User: What surface does this minibinder cover on its target, a bacterial TetR/AcrR family transcriptional regulator?

Target: MSSRTDTKKGTEDSSPARRRRVSAPERRELILDAALEVFARRGYHGSSIDEIAHAAGVSKALIYEHFPSKRDLHISLLELHIQEIFERLATAAATSDPGEVRLEAGVNAFLEFVETRRDAFRMLFRDAVEQDVAEMLLGVQQQVGAAVAGLIAAEPRTERGNREESARAIEMLGQLLAGAVQSLALWWGDHEEIPRERLVQVVMDFAWLGLERLRAGERFER

Starting binder: GIREDFQDWLERMEGRTPQVQLKEFKKEIKKLKKKYGDKEFERAKFLMYKGFFPLFFESLANQ

Model: It covers a mostly helical surface, where alanines and larger hydrophobic residues lie among polar and charged ones. Every structure and binding outcome here comes from computation, not experiment.

User: How does the candidate p.Leu22Val/p.Phe53Val compare with the start?

Model: Leu22, in the binder's second helix, rests on target Ala90, and Phe53, in its third, meets target Phe86. The pair underperforms in silico, so the start remains the parent, the best design so far. No reliable bound arrangement emerges. The valines may be too short, though their effects cannot be separated.

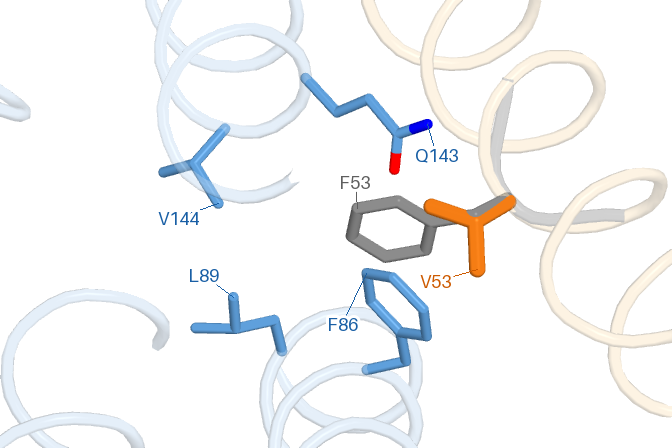
Mutation p.Phe53Val is overlaid on the parent's pose near target Phe86 and Leu89, with the old side chain gray, the new orange and target residues blue. Throughout, dashed lines are the polar contacts of just the one model drawn; the discussion ignores those that don't recur across predictions.

User: What about p.Gln19Phe?

Model: Binder Gln19, in the second helix, touches target Ala94 and hydrogen-bonds to the backbone of target Thr95. This candidate is expected to be a weaker binder. Its placement is uncertain, perhaps because phenylalanine cannot supply that bond.

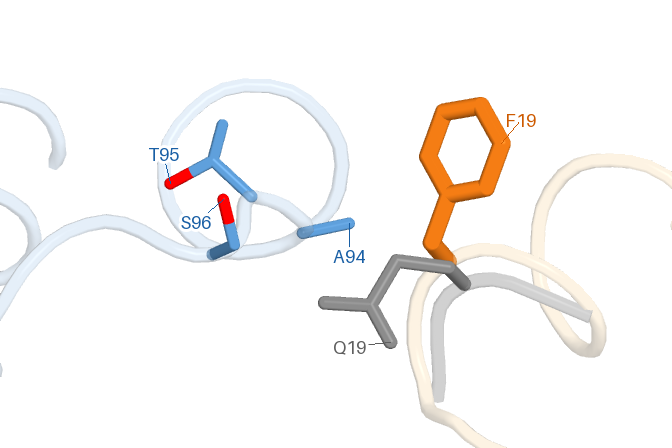
Mutation p.Gln19Phe is shown beside target Ala94, Thr95 and Ser96.

User: And p.Leu22Asp?

Model: Replacing the binder leucine that lies against target Ala90 is expected to reduce affinity. The complex cannot be modelled with confidence. A carboxylate probably pays to shed water beside alanine's methyl group and gains little in return.

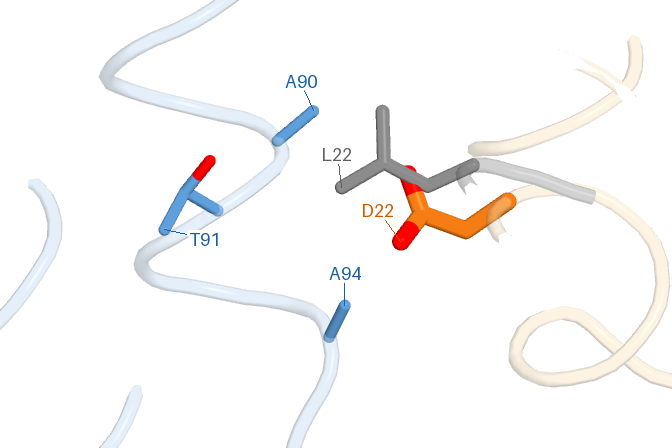
Mutation p.Leu22Asp appears with target Ala90, Thr91 and Ala94.

User: What does p.Phe53Asp/p.Gln63Tyr do?

Model: Binder Phe53 contacts target Phe86, while Gln63, at the binder's tail, grazes target Ala154. The candidate underperforms badly in silico and finds no dependable position. Putting charge in a hydrophobic contact is the likelier cause, but the tyrosine may contribute.

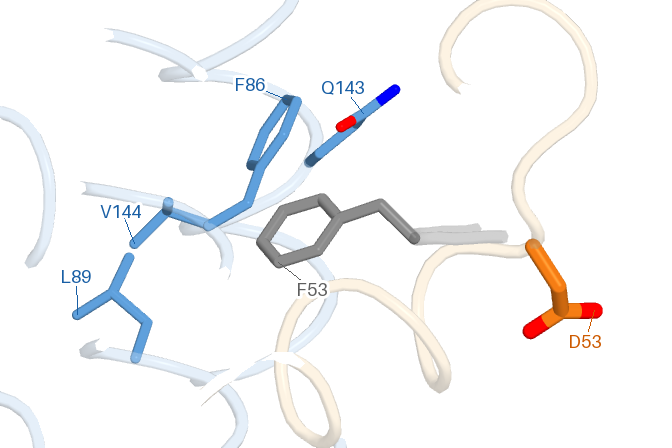
Mutation p.Phe53Asp is overlaid on the parent's pose near target Phe86, Leu89 and Val144.

User: How does p.Lys50Arg fare?

Model: Binder Lys50, in the third helix, only brushes target Gln143. Predicted affinity is about unchanged, and the parent keeps lysine. Arginine reaches target Phe86 and Val140 and hydrogen-bonds to Gln143, so the contacts alone do not explain the tie.

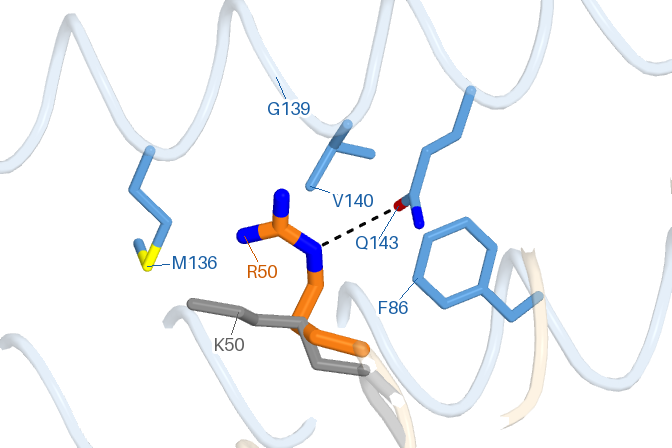
Mutation p.Lys50Arg is drawn with target Phe86, Val140 and Gln143.

User: What happens with p.Phe57Ala?

Model: Binder Phe57, in the third helix, sits against target Ala147. This candidate outperforms the start by a wide margin in silico and becomes the parent. Alanine fits against target Ala146 and Ala147, while binder Leu22, Tyr49 and Phe53 gain contacts with target Ala94, Phe86 and Ala147, respectively. The bulky ring probably holds the helices apart, and a small residue lets them settle together.

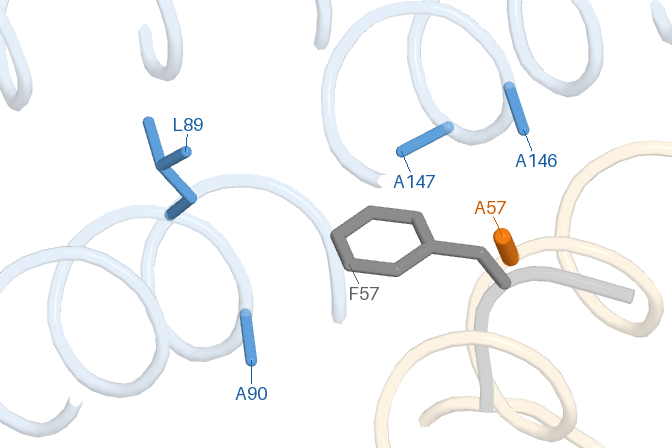
Mutation p.Phe57Ala is shown near target Ala146 and Ala147.

User: What of p.Glu42Gln/p.Phe56Gly?

Model: In the binder's third helix, Glu42 forms a salt bridge with target Arg28, and Phe56 covers target Ala90, Ala93 and Ala94. A much weaker binder is expected, with no trustworthy placement. Lost charge pairing, lost ring packing and glycine's flexibility could each play a part.

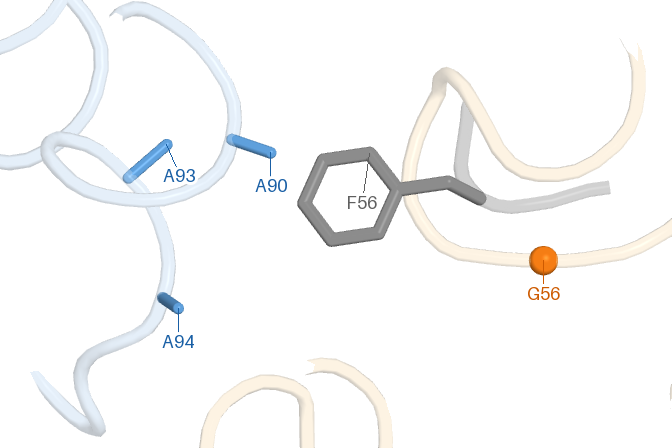
Mutation p.Phe56Gly appears beside target Ala90, Ala93 and Ala94.

User: And p.Gln21Ile?

Model: Binder Gln21, in the second helix, has no consistent contact with the target. The mutation is expected to enhance affinity and is carried forward. Isoleucine also stays off the interface, but binder Phe52 now meets target Ala90. The effect may be indirect, through the binder's own packing.

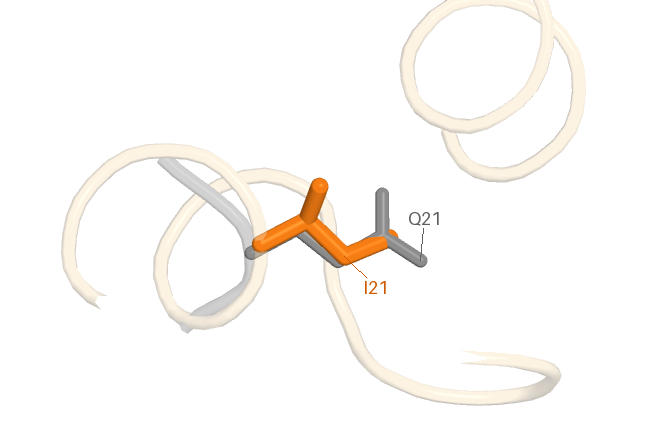
Mutation p.Gln21Ile is shown with no target residue near enough to draw.

User: How about p.Phe46Tyr/p.Tyr49Thr?

Model: Both lie in the binder's third helix. Phe46 nestles among target Glu79, Ile82, Gln83 and Met136; Tyr49 lies along target Gln83, Phe86 and Glu87, hydrogen-bonding to the glutamate. In silico, the pair greatly underperforms the parent. The new tyrosine loses target Gln83, the threonine loses target Glu87, and binder Phe53 leaves target Val144. Threonine seems too short for the hydrogen bond, although either mutation could be costly.

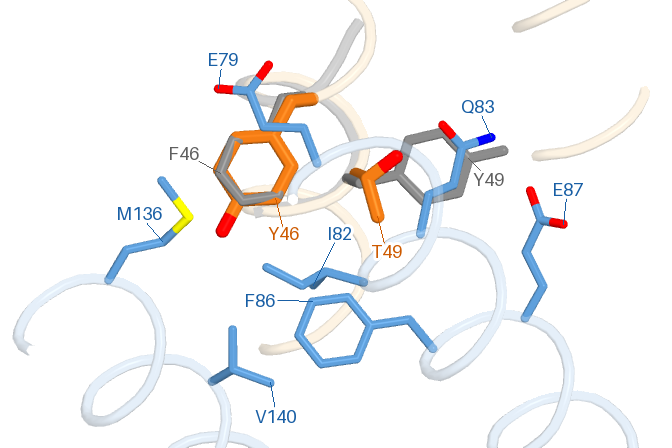
Mutations p.Phe46Tyr/p.Tyr49Thr are drawn with target Ile82, Gln83, Glu87 and Met136.

User: What does p.Phe56Ala do?

Model: It removes the binder ring spanning target Ala90, Ala93 and Ala94, and is expected to reduce affinity sharply. No convincing complex results. This single mutation shows that Phe56 matters in its own right, probably because such short target side chains need a large partner to reach them.

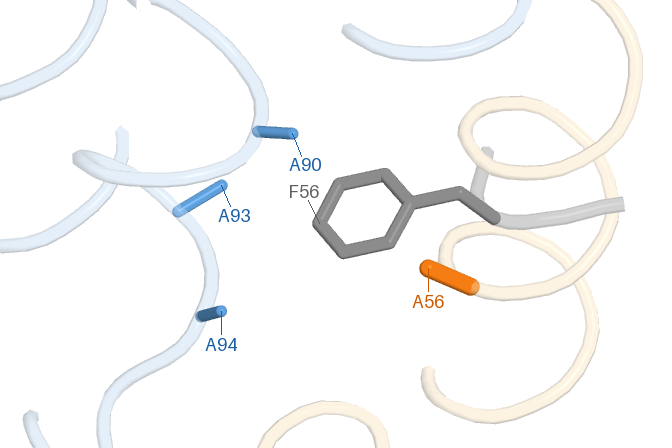
Mutation p.Phe56Ala is shown with target Ala90, Ala93 and Ala94.

User: And p.Ala57Gly?

Model: Binder Ala57 touches target Ala147 in this parent. The candidate performs comparably in silico, so alanine stays. Glycine only skims target Ala147 and Gly150, suggesting that being small matters more here than the methyl group's contact.

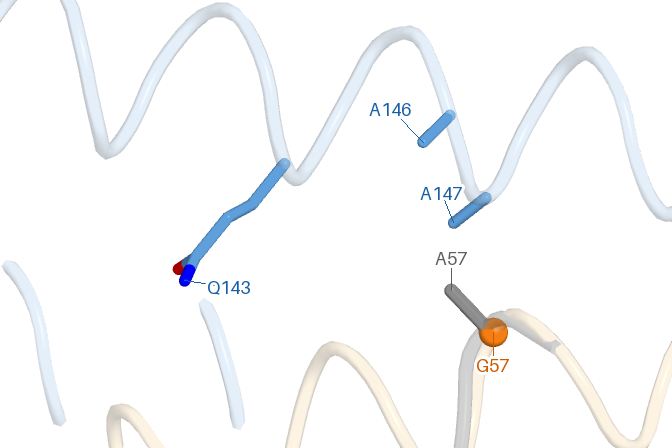
Mutation p.Ala57Gly appears near target Gln143, Ala146 and Ala147.

User: Where does p.Lys26Gly/p.Tyr49Thr land?

Model: Binder Lys26, in the second helix, lightly touches target Thr91, while binder Tyr49 contacts target Gln83 and Phe86 and bonds to Glu87. This is expected to be a far weaker binder, and its position is unresolved. Both candidates carrying Thr49 fare poorly, which casts suspicion on it without isolating it; glycine may also loosen the helix.

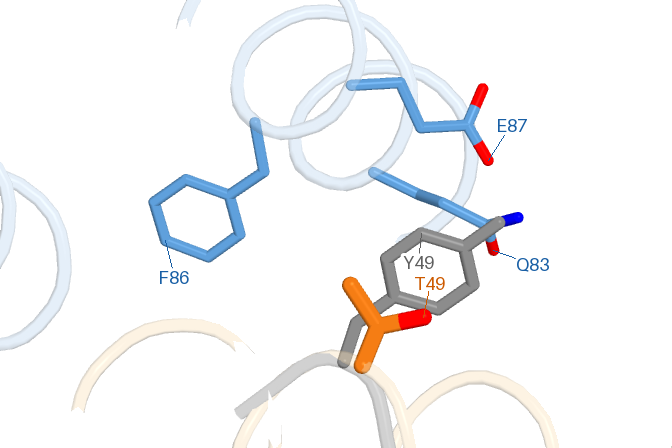
Mutation p.Tyr49Thr is drawn beside target Gln83, Phe86 and Glu87.

User: What about p.Leu22Trp/p.Pro54Ser?

Model: Binder Leu22 lies against target Ala90, Thr91 and Ala94, and Pro54, in the binder's third helix, against target Gln143. The pair outperforms the parent in silico and replaces it. Tryptophan keeps leucine's contacts, adds target Glu87 and hydrogen-bonds to target Thr91. Serine hydrogen-bonds to target Gln143, and binder Ala57 regains target Ala146. Broader packing, the new bonds or relief of proline's helical strain may help, but neither mutation can take sole credit.

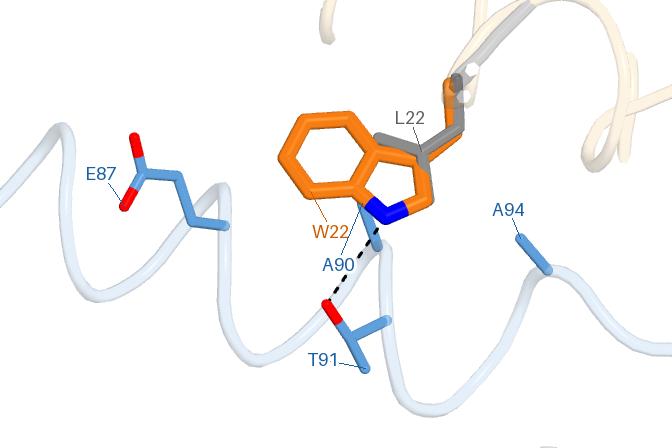
Mutation p.Leu22Trp is shown with target Glu87, Ala90, Thr91 and Ala94.

User: How does p.Phe53Arg/p.Phe56Val compare?

Model: Binder Phe53 now sits among target Phe86, Leu89, Gln143, Val144 and Ala147, while binder Phe56 covers target Ala90, Ala93 and Ala94. Together the mutations are expected to reduce affinity greatly, leaving no well-defined binding mode. Arginine probably brings charge into a largely nonpolar site, and valine lacks the ring's reach.

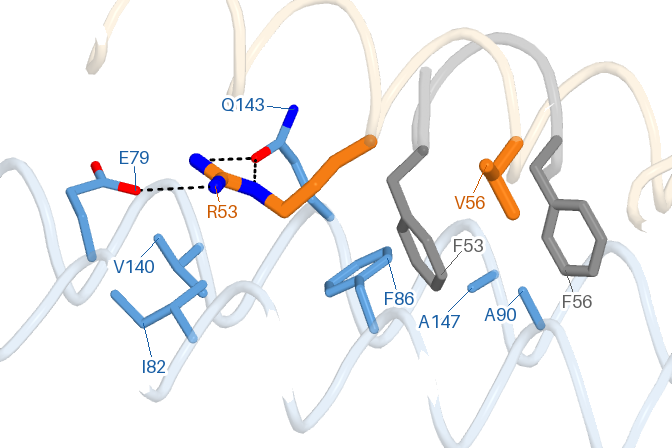
Mutations p.Phe53Arg/p.Phe56Val appear with target Phe86, Ala90, Gln143 and Ala147.

User: And p.Tyr49Ile?

Model: Binder Tyr49 still lies over target Gln83 and Phe86 and hydrogen-bonds to Glu87. The candidate underperforms in silico. Isoleucine retains target Gln83 and Phe86 but misses Glu87, and binder Phe46 loses target Gln83. Hydrophobicity alone apparently cannot replace tyrosine's length and hydroxyl.

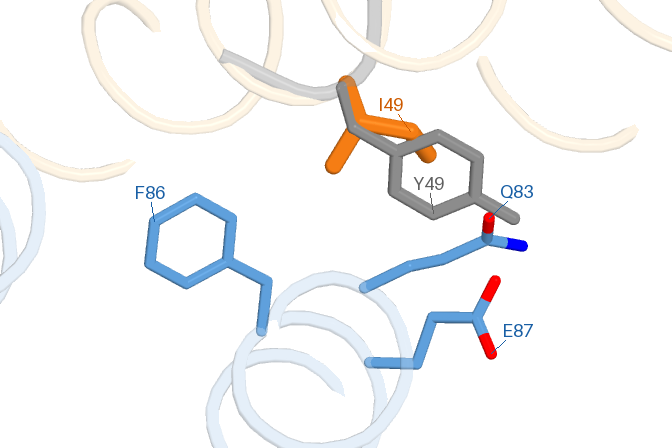
Mutation p.Tyr49Ile is shown beside target Gln83, Phe86 and Glu87.

User: Which design comes out best overall?

Model: The one carrying p.Gln21Ile/p.Leu22Trp/p.Pro54Ser/p.Phe57Ala. It is expected to be a much stronger binder than the start, and its interface is confidently predicted.

Sequence: GIREDFQDWLERMEGRTPQVIWKEFKKEIKKLKKKYGDKEFERAKFLMYKGFFSLFAESLANQ

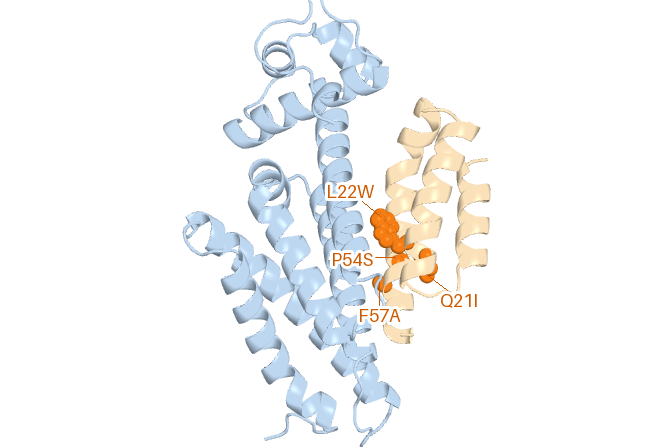
The whole complex shows the target in pale blue and the binder in pale orange, with side chains changed from the start as orange spheres.

User: What does this target want from a binder?

Model: The predictions favor an aromatic face on the binder's third helix: Phe46 by target Ile82 and Met136, Tyr49 reaching target Glu87, Phe53 in the hydrophobic site around target Phe86, and Phe56 across the target's alanines. Single mutations support Tyr49 and Phe56, whereas Phe46, Phe53 and the Glu42 salt bridge to target Arg28 rest on contacts and paired changes. Binder position 57 does best small, as alanine or glycine.

On the binder's second helix, they favor Gln19 bonding to the target backbone, isoleucine at 21 away from the interface, and tryptophan at 22, accompanied by Ser54 on the third. They argue against charge at binder positions 22 and 53, shorter side chains at 49 and 56, and phenylalanine at 19 or 57.